# A Mixed-Charge Surface Beside a Greasy Strand: An Antibody Fv on Translation Initiation Factor IF-1

Some protein surfaces offer a binder one dominant feature, such as a deep pocket or a broad hydrophobic patch. This one offers several small ones. Acidic and basic side chains lie close together, with short apolar stretches between them, so a binder must pair charges without setting like against like and still cover the greasy ground. The target is bacterial translation initiation factor IF-1, a small protein that binds the small ribosomal subunit. The binder is an antibody Fv, made of a VH and a VL domain. No binding has been measured here: the structures and the outcomes are all computed.

Target sequence: MPLKVQGKVIEALADSTFRVLLEENNSEILAYVAGRLRMNKIKILPGDTVVVEINSLSDKRGRIVYRGRMK

Starting design, VH and VL: VH: EVQLQQSGPVLVKPGASVKISCKASGYTFTDYRMHWVRQSNGKSLEWIGRIDLENGDTSYKHNFKDKASLTVDKSSSTAYMELHSLTSEDSAVYYCARNNLDYWGQGTTLTVSS VL: QAVVTQESALTTSPGETVTLTCRSSTGAGGARQDSNWVQEKPDHLFTGLIAGTSFRFPGVPARFSGSLIGDKAALTITGAQTEDEAIYFCALFYNNQYVFGGGTKLTVL

Predicted complex (target, then binder):
Amino acid sequence: MPLKVQGKVIEALADSTFRVLLEENNSEILAYVAGRLRMNKIKILPGDTVVVEINSLSDKRGRIVYRGRMK
Amino acid sequence: EVQLQQSGPVLVKPGASVKISCKASGYTFTDYRMHWVRQSNGKSLEWIGRIDLENGDTSYKHNFKDKASLTVDKSSSTAYMELHSLTSEDSAVYYCARNNLDYWGQGTTLTVSS
Amino acid sequence: QAVVTQESALTTSPGETVTLTCRSSTGAGGARQDSNWVQEKPDHLFTGLIAGTSFRFPGVPARFSGSLIGDKAALTITGAQTEDEAIYFCALFYNNQYVFGGGTKLTVL
Repeated sequence: MPLKVQGKVIEALADSTFRVLLEENNSEILAYVAGRLRMNKIKILPGDTVVVEINSLSDKRGRIVYRGRMK
Repeated sequence: EVQLQQSGPVLVKPGASVKISCKASGYTFTDYRMHWVRQSNGKSLEWIGRIDLENGDTSYKHNFKDKASLTVDKSSSTAYMELHSLTSEDSAVYYCARNNLDYWGQGTTLTVSS
Repeated sequence: QAVVTQESALTTSPGETVTLTCRSSTGAGGARQDSNWVQEKPDHLFTGLIAGTSFRFPGVPARFSGSLIGDKAALTITGAQTEDEAIYFCALFYNNQYVFGGGTKLTVL
């Protein structure tokens, strides 16, 4: 099962991807926006708190599934 | 492992249309966008357009708006590019590439010969 | 319309450090945060190296690094190896499109 981790969007990159600083381990990853968020036209901006899906904490790519803090 | 497998080489006459496929495996297909790029005479790369693989949204470079049509079949994890009204100037190797250009297909050679 | 300029060719030797550069004709935003580096090896074998100016993709050897040098994007190979002989393309993401440089042929003797 993928892990859900909270992070902060540091920088908007090309093609709807983002540099995100993960709170769990202070690593930076390249995160893309999940298709469901793109379909709902959710806008992600630098400074936003996001929830990212990854397979392990060592991953360098992740999927933004929610704009906001984890509950 | 991520793989992008393109359809084989194509030889056609001027005026024809062709459809090139790009089958993806090893990742969640609809989370990404697919870009299409061509390389003419083994040198310069030219971006053609891209398609959002979840919602089908497309964007094209201006000179390709009437030349290329991008589509997707989610059920087979396959992106398509149809090229229309071909001329010898369209002879090139055509690539699909996953967004941020990390993985590329092997290329499809298109030869338009009169 | 942006023009992306790269060195046409560079020669290096195994173990040496070499830097390839990429400059946009517009300068504004072109090379900084939106630059990508792609390697083409013989027989049209393309592999992505770097996105977002400095983000190295998983599986790319650590000797490859991306940076900004003034208004240019840069790809540095620290300790070049013979298998690094290839053509290197810079791609800038500008106005929702990629614009490619002409490619740099790197020879490792």

Residues are numbered sequentially along each chain, not by an antibody scheme. On the target, the site includes acidic Glu11, Asp15 and Glu28, basic Arg19, Arg38, Lys60 and Arg61, and apolar or aromatic Leu13, Ile29, Leu30 and Tyr32. In the starting model, VH mostly meets the charged residues, while CDR-L2 of VL lies over the strand holding Ile29 and Leu30. Each variant below is compared with the running best, which at first is the starting design.

## The VL edge and the target's Tyr32

The first variant carries VL Gln33Lys, in CDR-L1. It ranks level with the running best, which stays unchanged. Gln33 has no steady contact with the target, whereas Lys33 packs against target Glu11. The opposite charges should suit each other, but a contact at the edge may add little.

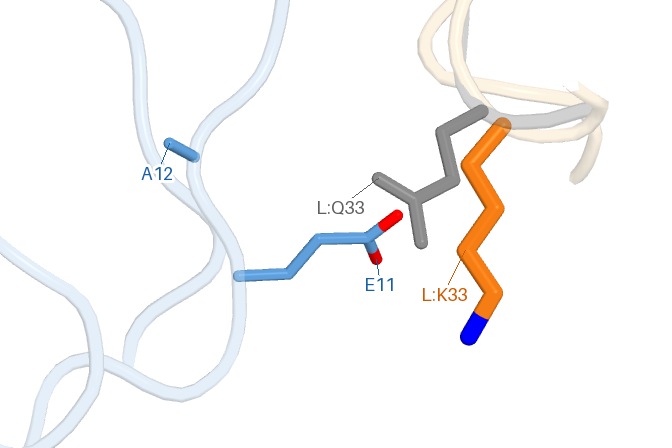
VL Gln33Lys beside target Glu11 and Ala12, with the old side chain gray, the new one orange and the target's residues blue. Dashes in these pictures mark polar contacts in a single prediction; the text counts only contacts that most of the models share.

The next variant carries VH Tyr32Phe, in CDR-H1. It ranks higher and becomes the running best. Both the old and the new ring pack on the target's own Tyr32, so the main contact survives. What goes is a hydroxyl group, and the likely benefit is a less polar side chain against an aromatic neighbor.

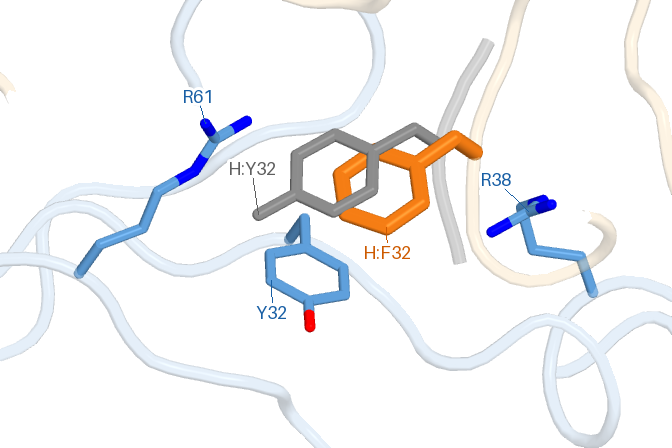
VH Tyr32Phe near target Tyr32, Arg38 and Arg61.

Two substitutions come together next: VH Asp57Glu in CDR-H2 + VL Phe93Trp in CDR-L3. The pair is favored by the calculation and is carried forward. Residue 57 has no steady target contact as either Asp or Glu. At VL position 93, Phe packs on target Ala14, while Trp reaches both Ala14 and Asp15, and nearby VL Tyr98 now packs on Ala14 too. The larger aromatic surface is a plausible source of the gain, though no variant tests the two changes apart.

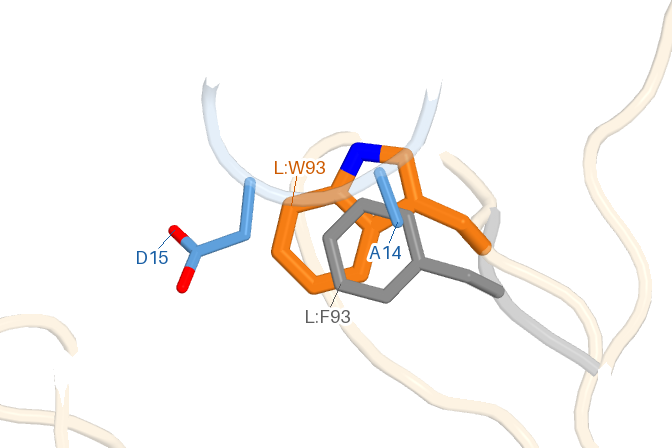
VL Phe93Trp near target Ala14 and Asp15.

## The VH loops around Asp15, Thr17 and Arg61

VH Asn100Asp, in CDR-H3, replaces an amide with an acid. The variant ranks far lower, and the running best stands. Asn100 hydrogen-bonds to target Thr17 and Arg61 and packs on Thr17. Asp100 forms a salt bridge with Arg61 and packs on Leu30 and Arg61, but its contacts with Thr17 are gone. The new charge pair apparently does not repay that loss.

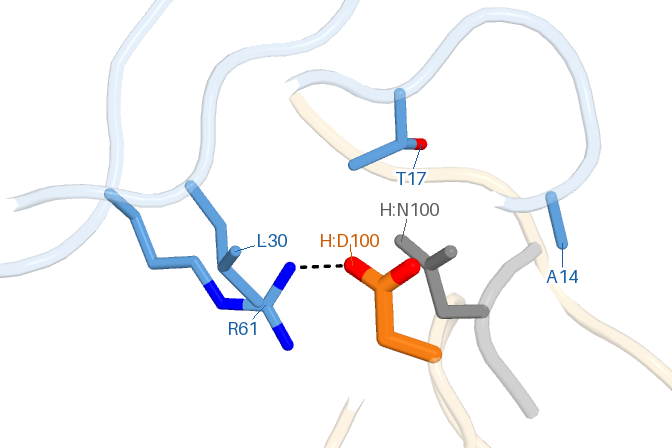
VH Asn100Asp near target Ala14, Thr17, Leu30 and Arg61.

VH Arg33Tyr in CDR-H1 + VL Tyr98Val in CDR-L3 are tried as a pair. Predicted affinity falls steeply, and the variant is set aside. In the running best, Arg33 forms a salt bridge with target Asp15 and hydrogen-bonds to that residue's backbone and to Ser16, despite sitting near the like-charged Arg38. Tyr98 packs on Ala14. The variant's model is too uncertain to supply replacement contacts. Tyrosine cannot restore the lost positive charge, a likely part of the problem, but the share due to Tyr98Val is unknown.

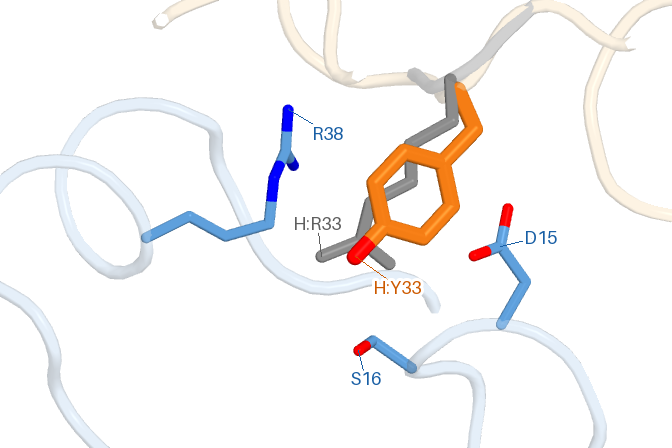
VH Arg33Tyr, laid onto the earlier design's pose, near target Asp15, Ser16 and Arg38.

VH Asn99Gly, in CDR-H3, removes a side chain. The modelled interface deteriorates badly, and the running best is kept. Asn99 makes only slight contact with target Asp15, Thr17 and Arg61, and Gly99 merely grazes Asp15. The larger change is next door, where VH Asn100 loses both its hydrogen bond to Thr17 and its packing there. Glycine's extra flexibility may disturb the loop, since the direct contacts of residue 99 seem too few to explain so large a drop.

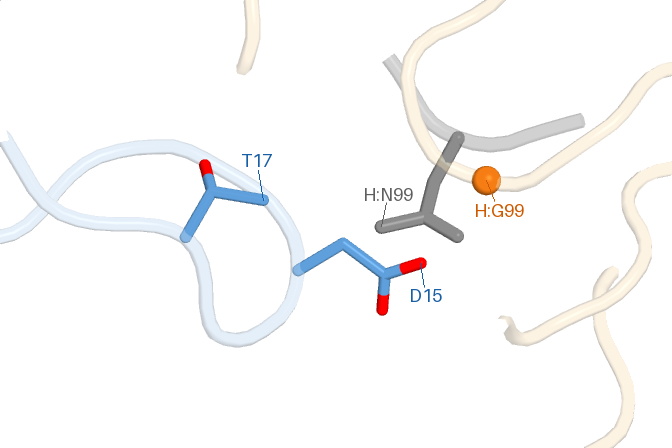
VH Asn99Gly near target Asp15 and Thr17.

Another CDR-H3 variant combines VH Asn99Arg + VH Asp102Leu. It ranks far lower and is not adopted. Asp102 forms a salt bridge with target Arg61 in the running best, and the variant gives no reliable pose in which to look for a substitute. Leucine removes the negative partner of Arg61 while Arg99 adds positive charge nearby, so unfavorable electrostatics are a reasonable suspicion. The two effects cannot be separated.

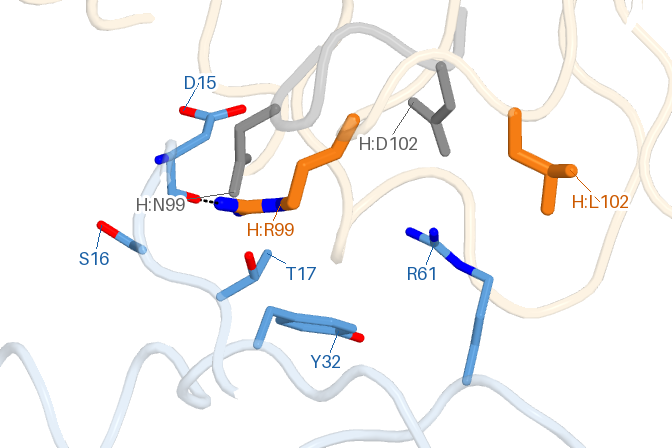
VH Asn99Arg + VH Asp102Leu near target Asp15, Ser16, Thr17, Tyr32 and Arg61.

## CDR-L2 over the Leu30 strand

VL Phe55Val, in CDR-L2, trades an aromatic ring for a small branched side chain. The variant ranks lower, so Phe55 remains. Phe55 packs across target Arg19, Glu28, Ile29 and Leu30, whereas Val55 reaches only Leu30 and Lys60. Valine is probably too small to cover the same apolar ground.

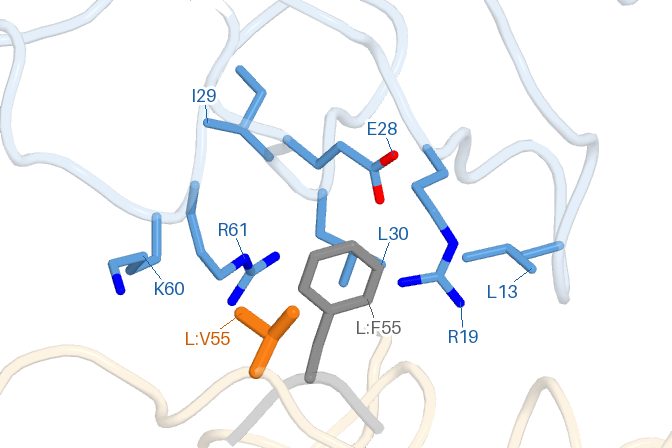
VL Phe55Val near target Leu13, Arg19, Glu28, Ile29, Leu30, Lys60 and Arg61.

VL Gly52Ser, in the same loop, adds a small polar side chain. It is strongly disfavored by the calculation, and the running best does not change. Gly52 uses its backbone to hydrogen-bond to target Arg19, and the serine variant yields no dependable pose that keeps this contact. Even a small side chain may be more than this position tolerates.

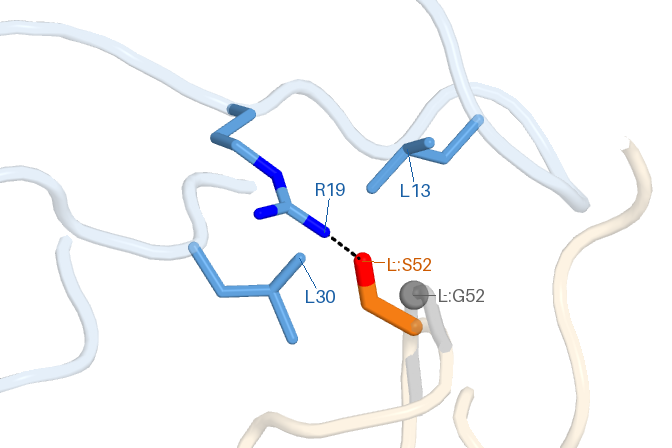
VL Gly52Ser near target Leu13, Arg19 and Leu30.

## Returning to the loops of both chains

VH Asn100Ser shortens the CDR-H3 side chain while keeping it polar. Predicted affinity falls, and Asn100 stays. The hydrogen bonds to target Thr17 and Arg61 disappear along with the packing on Thr17, leaving slight contact with Thr17, Leu30 and Arg61. Serine is probably too short to do the work of asparagine.

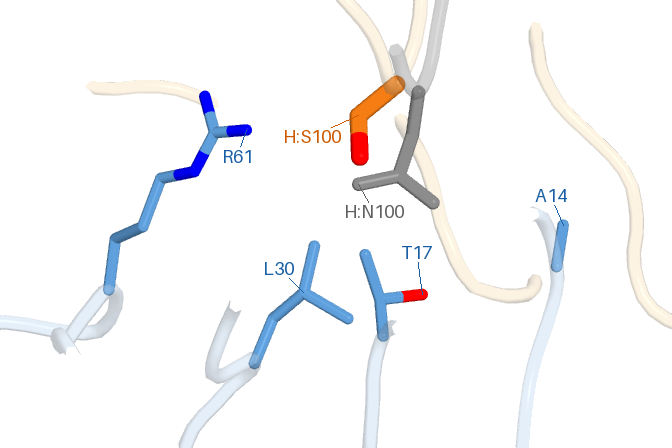
VH Asn100Ser near target Ala14, Thr17, Leu30 and Arg61.

VL Arg32Tyr in CDR-L1 + VL Gly52Arg in CDR-L2 form the next variant. It ranks far below the running best, which is retained. Arg32 only brushes target Glu11, while Gly52 supplies the backbone hydrogen bond to Arg19. No trustworthy pose emerges for the variant. A bulky side chain at position 52 is a likely difficulty, but the part played by Arg32Tyr remains open.

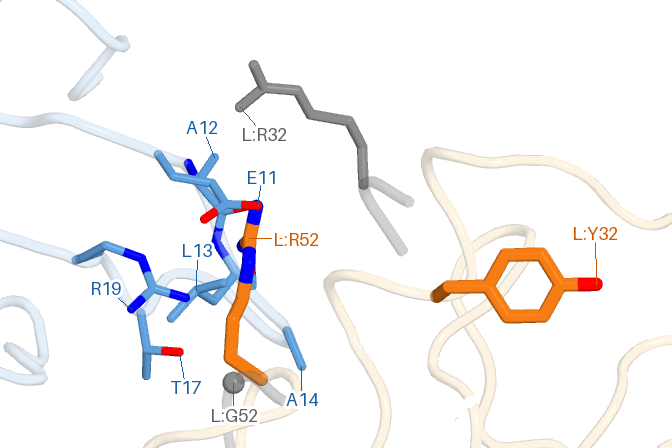
VL Arg32Tyr + VL Gly52Arg, laid onto the earlier design's pose, near target Glu11, Ala12, Leu13, Ala14, Thr17 and Arg19.

VH Arg33Glu reverses the charge at the CDR-H1 position facing target Asp15. The variant ranks far lower, and Arg33 is kept. The arginine's salt bridge and hydrogen bonds have no confidently modelled replacement. Glutamate would bring negative charge towards Asp15, so repulsion is the simplest inference.

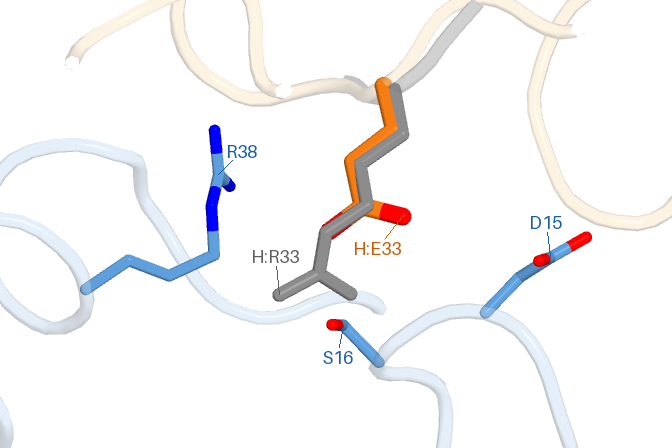
VH Arg33Glu near target Asp15, Ser16 and Arg38.

VH Phe32Val in CDR-H1 + VH Asp52Asn in CDR-H2 are then made together. The calculation sees no real difference, and the running best is unchanged. Val32 loses the packing on target Tyr32, and Asn52 keeps only a light touch on Arg38 where Asp52 has a salt bridge. The pose also shifts: backbone hydrogen bonds from VH Thr30 and Asp31 to Arg38 vanish, while VH Asn100 gains packing on Leu30 and VL Gln33 on Glu11. These gains may offset the losses, but the shift makes any finer account unsafe.

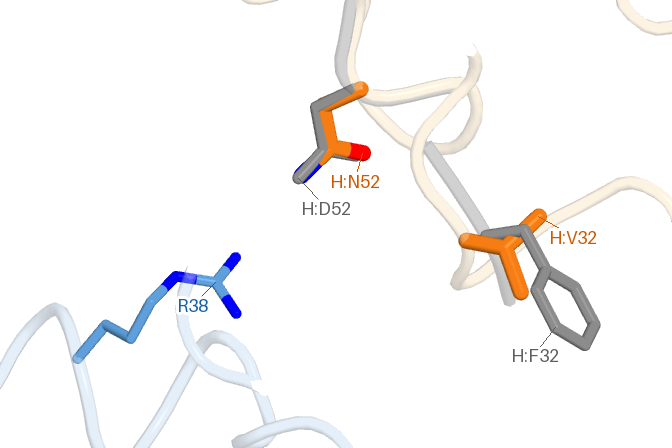
VH Phe32Val + VH Asp52Asn near target Arg38, with the old binder laid onto the new pose.

VH Phe32Leu in CDR-H1 + VL Asp34Lys in CDR-L1 change one residue in each chain. The variant ranks higher and becomes the running best. Leu32 packs on target Tyr32 and also on Arg61. Asp34 packs on Leu13 and Ala14 and hydrogen-bonds to the backbone of Ala14; Lys34 instead packs on Ala12 and Leu13. In CDR-L2, VL Thr53 gains hydrogen bonds to Glu11, and Ser54 gains one to Arg19. The VH backbone hydrogen bonds to Arg38 are lost, so they do not appear essential. The wider set of contacts may explain the improvement, but this variant alone cannot divide the credit.

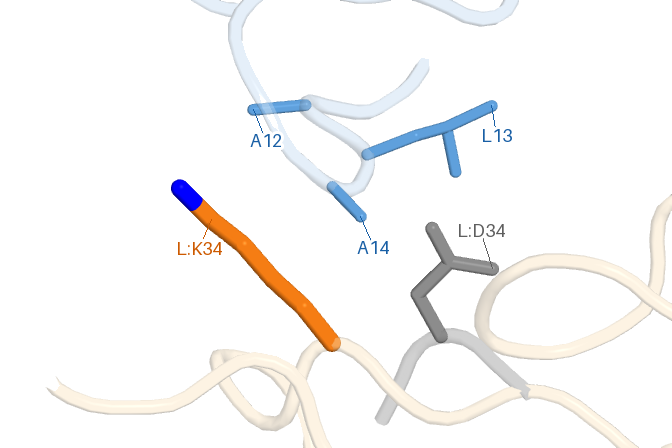
VL Asp34Lys near target Ala12, Leu13 and Ala14.

VH Asn100Asp is now tested on this new background. It again ranks lower, and Asn100 stays. Asp100 gains a salt bridge with target Arg61 but gives up the hydrogen bond to Thr17 and the packing on Thr17 and Leu30. VH Asn99 picks up a hydrogen bond to Thr17, evidently without making up the difference. As before, charge pairing seems a poor exchange for asparagine's contacts.

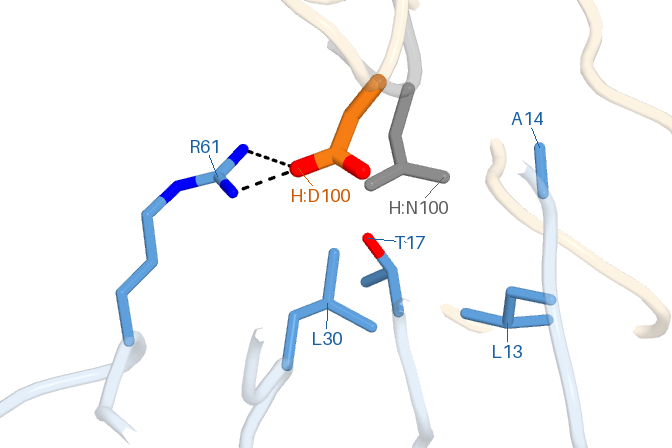
VH Asn100Asp near target Leu13, Ala14, Thr17, Leu30 and Arg61.

VH Leu32Phe restores the ring in CDR-H1 while leaving VL Lys34 in place. The variant ranks lower, and Leu32 is retained. Phe32 still packs on target Tyr32 but loses Arg61, and VH Asn99 loses its backbone hydrogen bond to Arg61. With Lys34 present, then, leucine itself is favored over phenylalanine, perhaps because it meets both target residues.

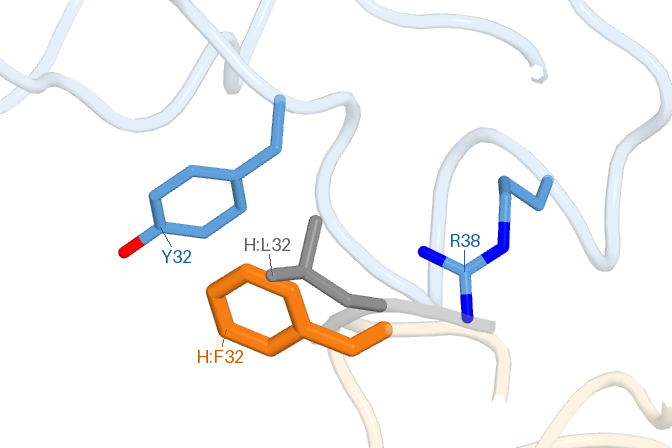
VH Leu32Phe near target Tyr32 and Arg38, with the old binder laid onto the new pose.

The overall best is therefore the variant with VH Leu32 and Glu57 and VL Lys34 and Trp93. It ranks far above the starting design, though its modelled interface earns only moderate confidence.

Best design, VH and VL: VH: EVQLQQSGPVLVKPGASVKISCKASGYTFTDLRMHWVRQSNGKSLEWIGRIDLENGETSYKHNFKDKASLTVDKSSSTAYMELHSLTSEDSAVYYCARNNLDYWGQGTTLTVSS VL: QAVVTQESALTTSPGETVTLTCRSSTGAGGARQKSNWVQEKPDHLFTGLIAGTSFRFPGVPARFSGSLIGDKAALTITGAQTEDEAIYFCALWYNNQYVFGGGTKLTVL

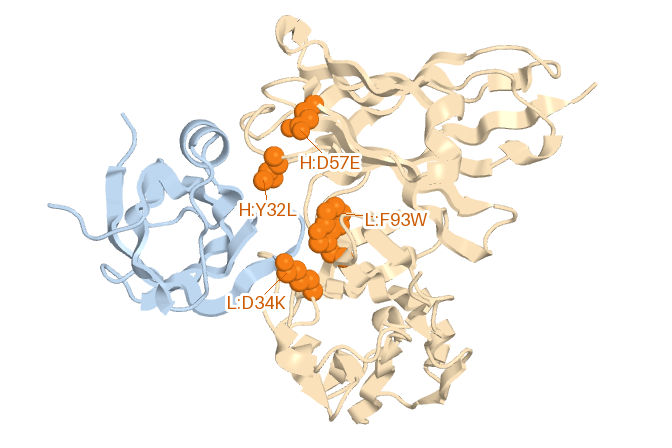
The whole complex, with the target pale blue, the binder pale orange and the side chains that differ from the starting design as orange spheres.

## What this target wants from a binder

The predictions favor a positive side chain at VH 33 to face target Asp15: glutamate fails there, and so does tyrosine, though alongside a second change. They favor asparagine at VH 100, where its contacts with Thr17 outweigh a salt bridge to Arg61 and serine falls short. Asparagine is also preferred to glycine at VH 99. Asp102 appears useful as a partner for Arg61, but it was only changed together with Asn99.

At VH 32, beside the target's Tyr32, an apolar side chain is preferred: phenylalanine improves on tyrosine, and leucine on phenylalanine once VL Lys34 is present. Valine came with another change, so its own merit is unclear.

On VL, position 55 wants a broad aromatic side chain over the Leu30 strand, and position 52 is best left as glycine. Tryptophan at 93 and lysine at 34 belong to improved designs, but their separate contributions are unproven. The main things to avoid are negative charge facing Asp15, a side chain at VL 52, and giving up well-placed polar contacts for a new charge pair.